# Shaping a minibinder for a BTB domain-containing protein

The target is a BTB domain-containing protein from sordariomyceta.

Target sequence: MTNATVSQILDIVPDGDIILVVGPDKTKLRVKSMLLMAASKPFLAMLRLNWKEGHDMQQQNGPHEVSLPDDNATAMEIICAVIHFQNDKIPQTLPASDVLAVALAADKYDFLNAI

Starting binder: MSEEEELKEIIEKIDEFIEKKEKEGNTKKVKALKKLKSRAESILESGDVSDGRIDIPDLLAMFLQ

Here is the predicted structure of the unmutated complex.
Amino acid sequence: MTNATVSQILDIVPDGDIILVVGPDKTKLRVKSMLLMAASKPFLAMLRLNWKEGHDMQQQNGPHEVSLPDDNATAMEIICAVIHFQNDKIPQTLPASDVLAVALAADKYDFLNAI
Amino acid sequence: MSEEEELKEIIEKIDEFIEKKEKEGNTKKVKALKKLKSRAESILESGDVSDGRIDIPDLLAMFLQ
Repeated sequence: MTNATVSQILDIVPDGDIILVVGPDKTKLRVKSMLLMAASKPFLAMLRLNWKEGHDMQQQNGPHEVSLPDDNATAMEIICAVIHFQNDKIPQTLPASDVLAVALAADKYDFLNAI
Repeated sequence: MSEEEELKEIIEKIDEFIEKKEKEGNTKKVKALKKLKSRAESILESGDVSDGRIDIPDLLAMFLQ
């Protein structure tokens, strides 16, 4: 299941408790929900509601998937790497189009304010 | 050729984003976006538009402060 168009789960951190399913290609990113909620008020509101609906932080259910179909996968991958302090996964340079995508995603989720 | 045109379109999208943040009164994000615009314009003006690239430490300073 390693086709180029089929998303693999990219571990931002291997002990992540949720999977973000991002963009039209459904790119899967394994992340820690607590770090997203600490860095982003929209994620705090979004993920707090999901856990309230009887899906407590249950380890037996496996990672919950959170669909973000309108978001740019490259941008989210970079932001999540920053939030999880994964400096090895952060590219040194990006094309301007990807920088804009990062800026749009960071604004949408208010990451600039949390950091 | 098409890379230059793509960069010009990106600059236009940055301008739209600046206007949105100005209407919201978000001066910090406007400043960050204007720095991004200035970097993209410098790439365009230098004539080195092939894979024009922006350093990520500068990006982090612009968007994560």

All structures and binding effects described here are computed predictions, not measurements.

## The binder's first two helices and the loop beyond

Phenylalanine 17 to asparagine with lysine 21 to arginine, both in the binder's first helix: a predicted impairment. Neither this mutant nor the starting design docks convincingly, so contacts cannot explain the difference. The start remains the reference, the best design so far and the basis for the next mutant.

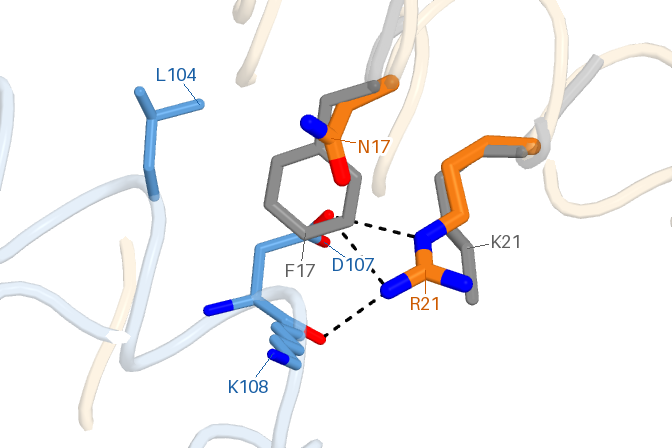
Phenylalanine 17 to asparagine and lysine 21 to arginine, with the old binder laid onto the new pose: old side chains gray, new ones orange, and target Leu104, Asp107 and Lys108 blue. The close-ups each come from a single predicted structure, whose polar contacts are dashed; the text counts only contacts that most of the models share.

With aspartate 55 to glutamate, in the loop before the third helix, the binder is predicted to grip about the same. The side chain grows but keeps its charge, and the binder's placement stays uncertain. The reference stands.

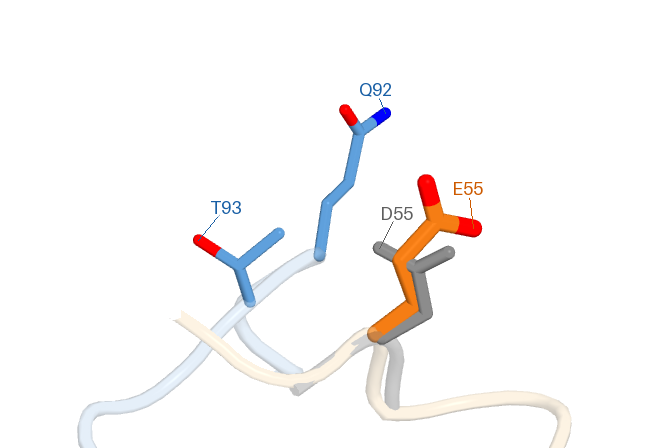
Aspartate 55 to glutamate, with target Gln92 and Thr93.

Leucine 36 to phenylalanine, applied to the second helix, yields a tighter predicted binder. A defined complex now emerges, with Phe36 against target Val99 and Leu100. The broad ring probably covers this hydrophobic patch better than leucine can. This mutant becomes the reference.

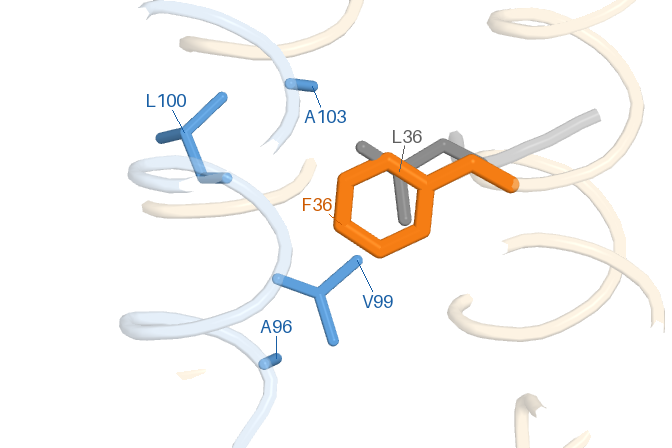
Leucine 36 to phenylalanine, with target Ala96, Val99, Leu100 and Ala103.

In silico, isoleucine 54 to alanine should lower affinity sharply. In the loop, Ile54 rests on target Ala96 and pairs its backbone with that of target Leu94. Alanine could make the same hydrogen bond, yet the binder no longer docks reliably, suggesting that the larger side chain holds the loop in place.

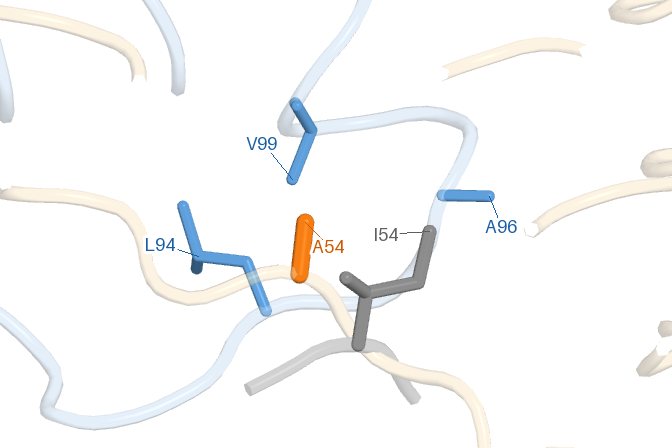
Isoleucine 54 to alanine, with target Leu94, Ala96 and Val99.

Lysine 29 to serine with arginine 53 to glutamine: a computed setback. From the second helix, Lys29 forms salt bridges with target Asp107 and Asp110, while the loop's Arg53 hydrogen-bonds to target Thr93 and leans on Leu94. With both positive charges gone, no clear placement remains, though either substitution could be responsible.

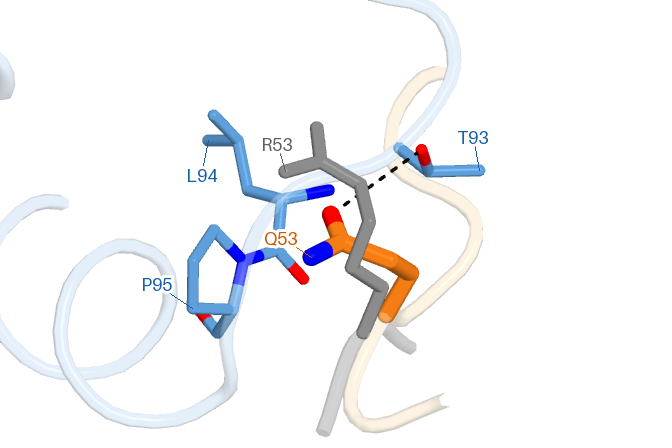
Arginine 53 to glutamine, with target Thr93, Leu94 and Pro95.

## Where the loop meets the third helix

With glycine 52 to methionine in the loop and leucine 60 to tryptophan in the third helix, the modelled grip is far worse. Gly52 only grazes target Pro95 and Ala96, and Leu60 has no consistent contact, yet the mutant loses its defined placement. The loop may need glycine's flexibility, or tryptophan may be too bulky.

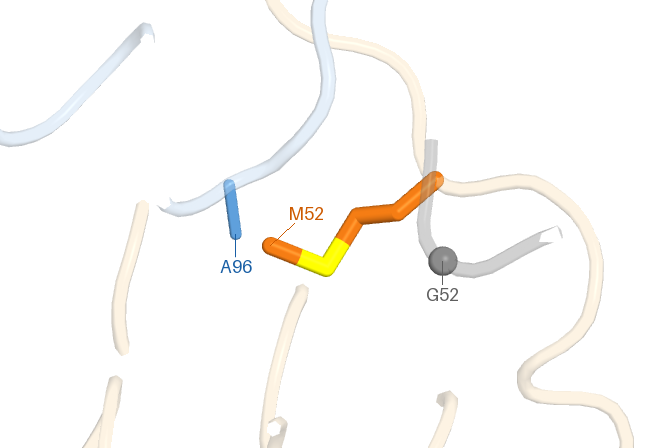
Glycine 52 to methionine, with target Ala96 and the mutant laid onto the earlier design's pose.

Proline 57 to isoleucine, applied to the third helix, yields a much tighter predicted binder. Pro57 has no lasting target contact, and Ile57 merely brushes target Pro91 and Gln92. Elsewhere, however, binder Ile56 now meets target Val102, and binder Phe63 meets target Ala106 and Asp107. Replacing the rigid proline may let the whole helix settle against the target. This is the new reference.

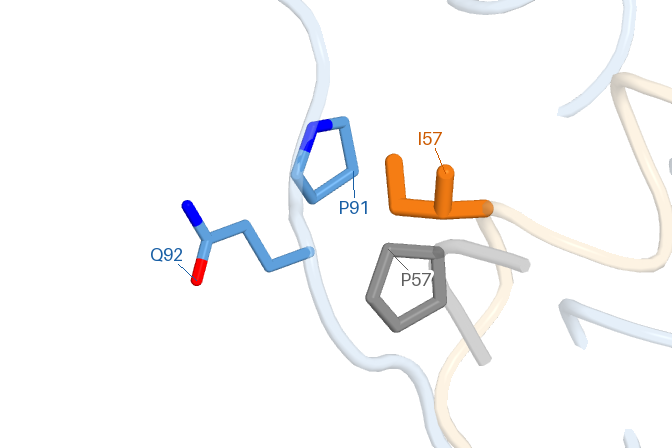
Proline 57 to isoleucine, with target Pro91 and Gln92.

## Along the target helix from Ala96 to Asp107

Isoleucine 10 to threonine in the first helix, with threonine 27 to lysine in the second, should leave computed affinity about level. Ile10 lies on target Ala96 and Ser97, whereas Thr10 lies on Ala96 and Leu100. Position 27 stays uninvolved, and binder Ile56 trades target Val102 for Pro91. These exchanges may cancel out, and neither substitution is kept.

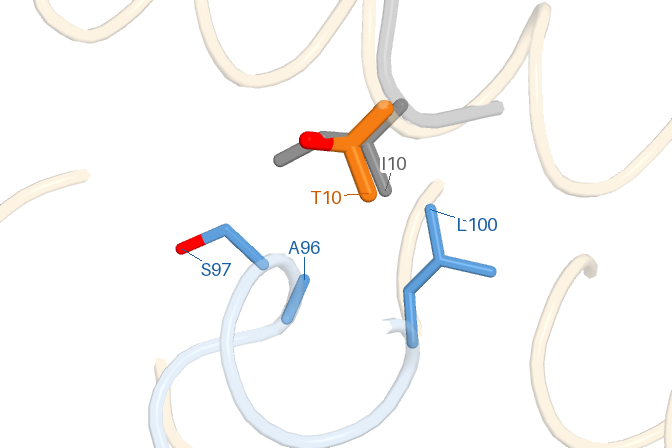
Isoleucine 10 to threonine, with target Ala96, Ser97 and Leu100.

Leucine 7 to alanine, in the first helix: a large predicted impairment. Leu7 only skims target Ala96, which hardly explains why the mutant has no reliable placement. Leucine may instead support the binder's own fold.

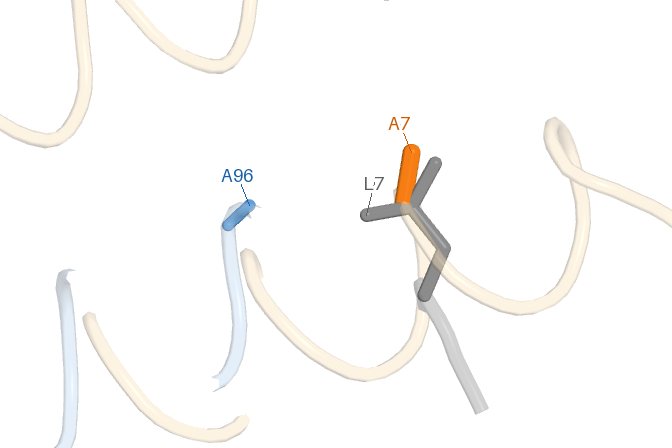
Leucine 7 to alanine, with target Ala96.

With phenylalanine 36 to leucine, the binder is expected to grip far worse. Phe36 spans target Ala96, Val99 and Leu100, while leucine reaches only Val99. Binder Leu64 also loses its backbone hydrogen bond to target Asn113. The ring's coverage seems to matter even with Ile57 present.

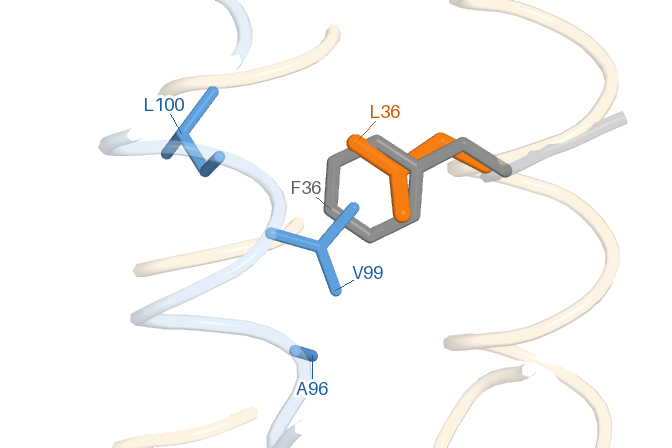
Phenylalanine 36 to leucine, with target Ala96, Val99 and Leu100.

Phenylalanine 63 to leucine, in the third helix, yields a looser binder in the model. Packing against target Ala103, Ala106 and Asp107 gives way to a backbone hydrogen bond with Asn113, and binder Ile56 leaves target Val102. The small alanines probably offer a shallow surface that a flat ring covers better. Phe63 stays.

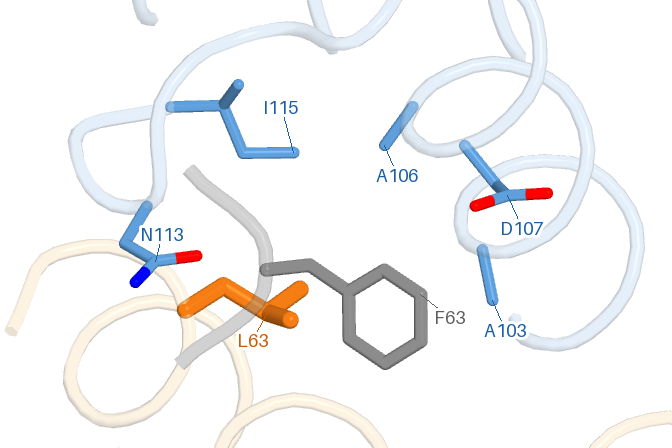
Phenylalanine 63 to leucine, with target Ala103, Ala106, Asp107, Asn113 and Ile115.

## Around the target's loops

In silico, alanine 40 to serine with aspartate 55 to glutamate should raise affinity. In the second helix, Ser40 gains a light touch on target Ala96. Glu55 skims target Gln92 and Thr93 just as aspartate does, and binder Ile56 stops packing against Gln92. These contacts do not explain the gain. Glutamate alone makes little difference in the starting design, but that binder has no clear placement, so neither substitution can take sole credit. Both enter the reference.

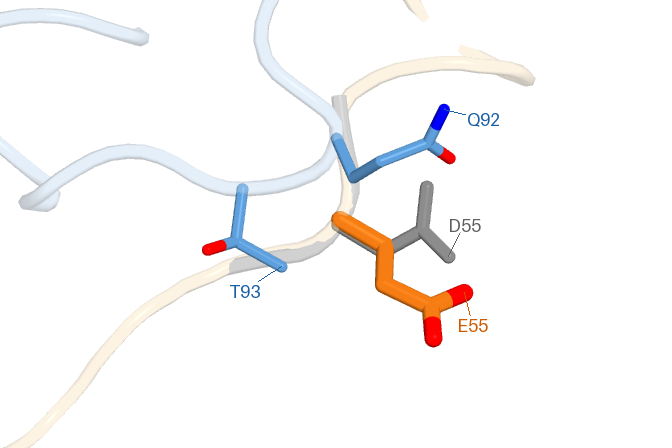
Aspartate 55 to glutamate, with target Gln92 and Thr93.

Arginine 53 to lysine with glutamine 65 to serine: a predicted wash. Lys53 gives up arginine's hydrogen bonds to target Thr93 but lies along Thr93, Leu94 and Pro95, so a long, positive side chain may be enough. At the binder's tip, Gln65 rests on target Asn113, whereas serine just brushes Phe111 through Asn113. The reference is unchanged.

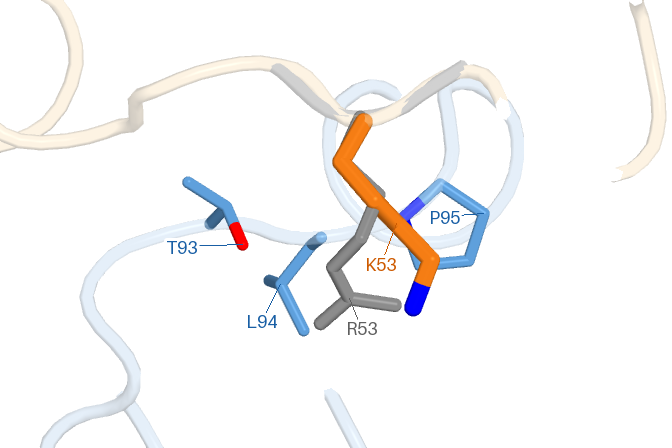
Arginine 53 to lysine, with target Thr93, Leu94 and Pro95.

## The binder's first helix

With phenylalanine 17 to tyrosine and lysine 20 to arginine, the predicted grip is far worse. Phe17 covers target Ala103, Leu104 and Asp107, but Tyr17 keeps only Leu104, and Arg20 lacks lysine's salt bridge to Asp107. The third helix also appears to shift: binder Leu59 loses target Ala103 and binder Phe63 loses Ala106 and Asp107, while binder Leu60 and Leu64 pick up target Ile78 and Ile79. Either the added hydroxyl or the bulkier charged group could be upsetting a close fit.

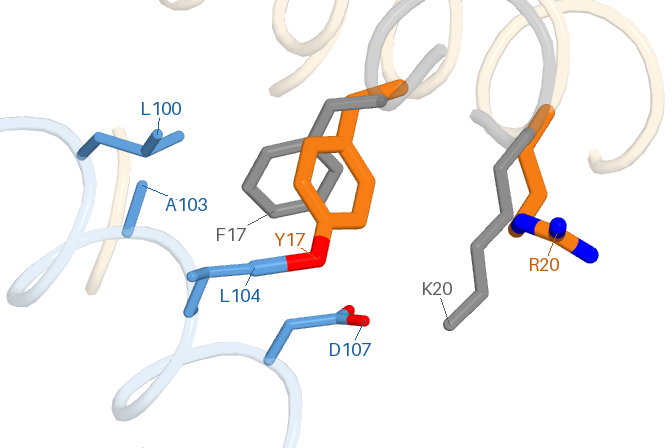
Phenylalanine 17 to tyrosine and lysine 20 to arginine, with target Leu100, Ala103, Leu104 and Asp107.

Lysine 13 to arginine yields a binder predicted to match the reference. Both residues lie against target Leu100, probably through the hydrocarbon stretch they share. Lys13 is retained.

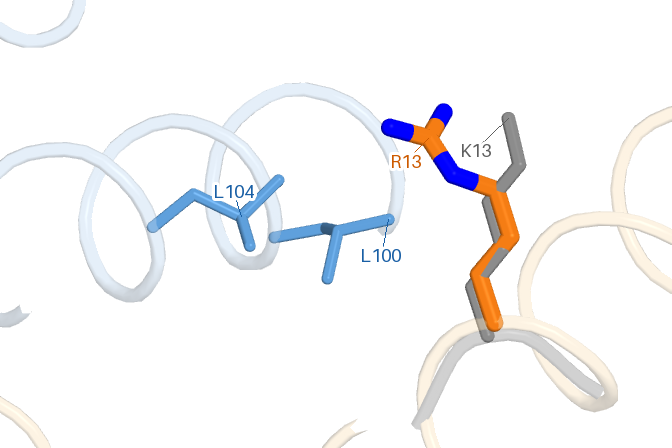
Lysine 13 to arginine, with target Leu100 and Leu104.

In silico, lysine 13 to arginine with glutamate 16 to aspartate should not appreciably alter affinity. Arg13 again preserves the contact with target Leu100, and neither acid at position 16 engages the target. The pair is set aside.

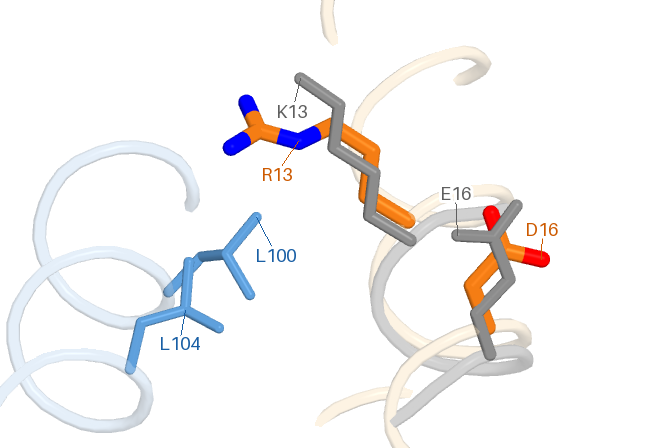
Lysine 13 to arginine and glutamate 16 to aspartate, with target Leu100 and Leu104.

Glutamate 12 to arginine with glutamate 19 to lysine: little expected change. Neither position holds a target contact before or after, so extra positive charge seems of little use without a partner in reach. The glutamates remain.

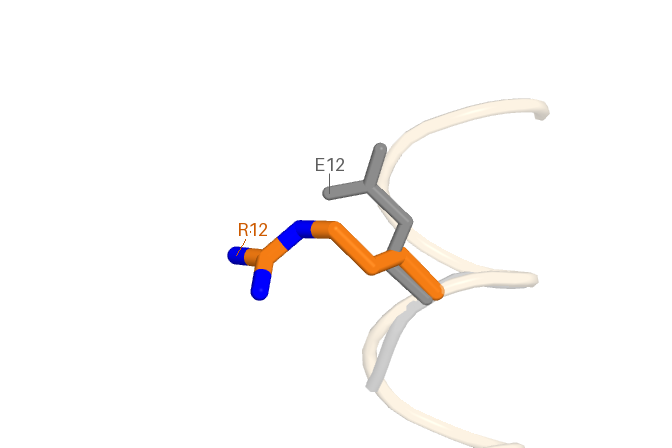
Glutamate 12 to arginine, with no target residue close enough to draw.

## The loop after the first helix, and the third helix

With asparagine 26 to lysine, the modelled grip is about the same. Neither residue engages the target from this loop. Elsewhere, binder Leu64 gains target Ile79, while binder Lys29 loses its salt bridge to target Asp107 and binder Phe63 leaves target Ala103. The substitution is not carried forward.

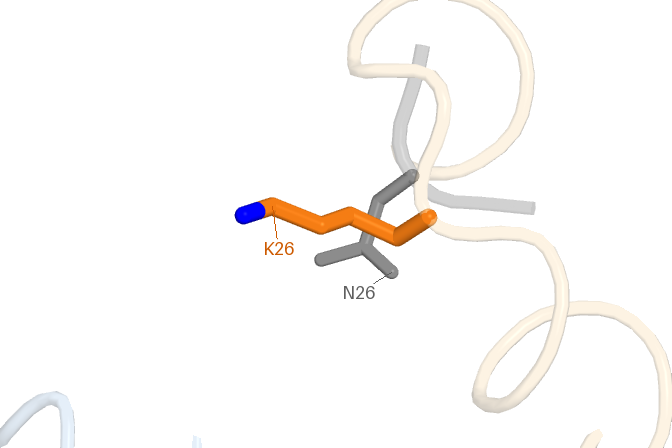
Asparagine 26 to lysine, with no target residue close enough to draw.

Phenylalanine 63 to glutamine yields a far looser predicted binder. Without the ring on target Ala103, Ala106 and Asp107, no dependable docking remains. Leucine costs less here than polar glutamine, suggesting that both hydrophobicity and ring shape count.

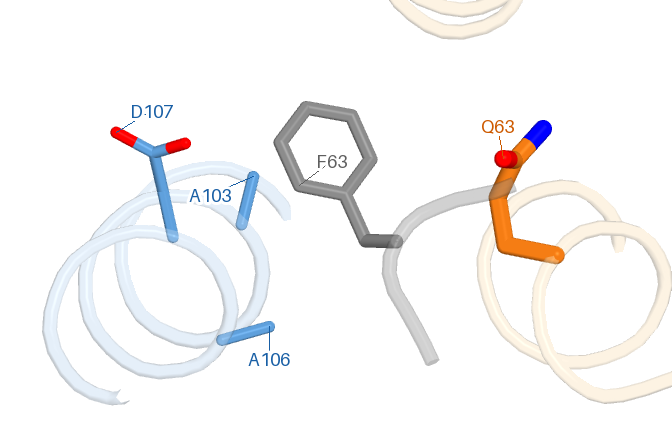
Phenylalanine 63 to glutamine, with target Ala103, Ala106 and Asp107 and the mutant laid onto the earlier design's pose.

## The whole interface

The best design carries leucine 36 to phenylalanine, alanine 40 to serine, aspartate 55 to glutamate and proline 57 to isoleucine. It is predicted to bind far better than the start, through a confidently modelled interface.

Final binder: MSEEEELKEIIEKIDEFIEKKEKEGNTKKVKALKKFKSRSESILESGDVSDGRIEIIDLLAMFLQ

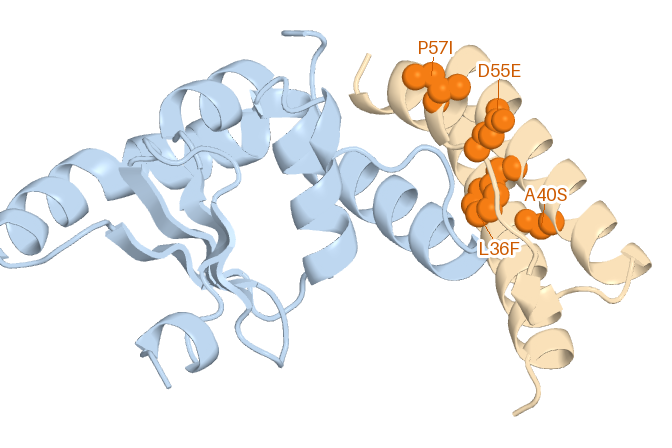
The final complex, with the target pale blue, the binder pale orange and side chains that differ from the start as orange spheres.

The predictions favor hydrophobic cover along the target helix from Ala96 to Asp107, with phenylalanine at binder positions 36 and 63, supported by Ile10, Phe17 and Leu59. Binder Lys20, Lys21 and Lys29 supply positive charge around target Asp107, while binder Leu60 and Leu64 reach target Val82.

At the target loop, binder Ile54 and Ile56 combine hydrophobic packing with backbone hydrogen bonds to target Leu94 and Gln92, respectively. The models prefer isoleucine to proline at binder position 57, accept arginine or lysine at 53, and favor Ser40 and Glu55 as a pair.

They argue against shrinking binder Leu7 or Ile54 to alanine and against giving up the ring at 36 or 63. The paired substitutions at 17 and 21, 17 and 20, 29 and 53, and 52 and 60 are also disfavored, and adding positive charge away from the interface brings no predicted gain.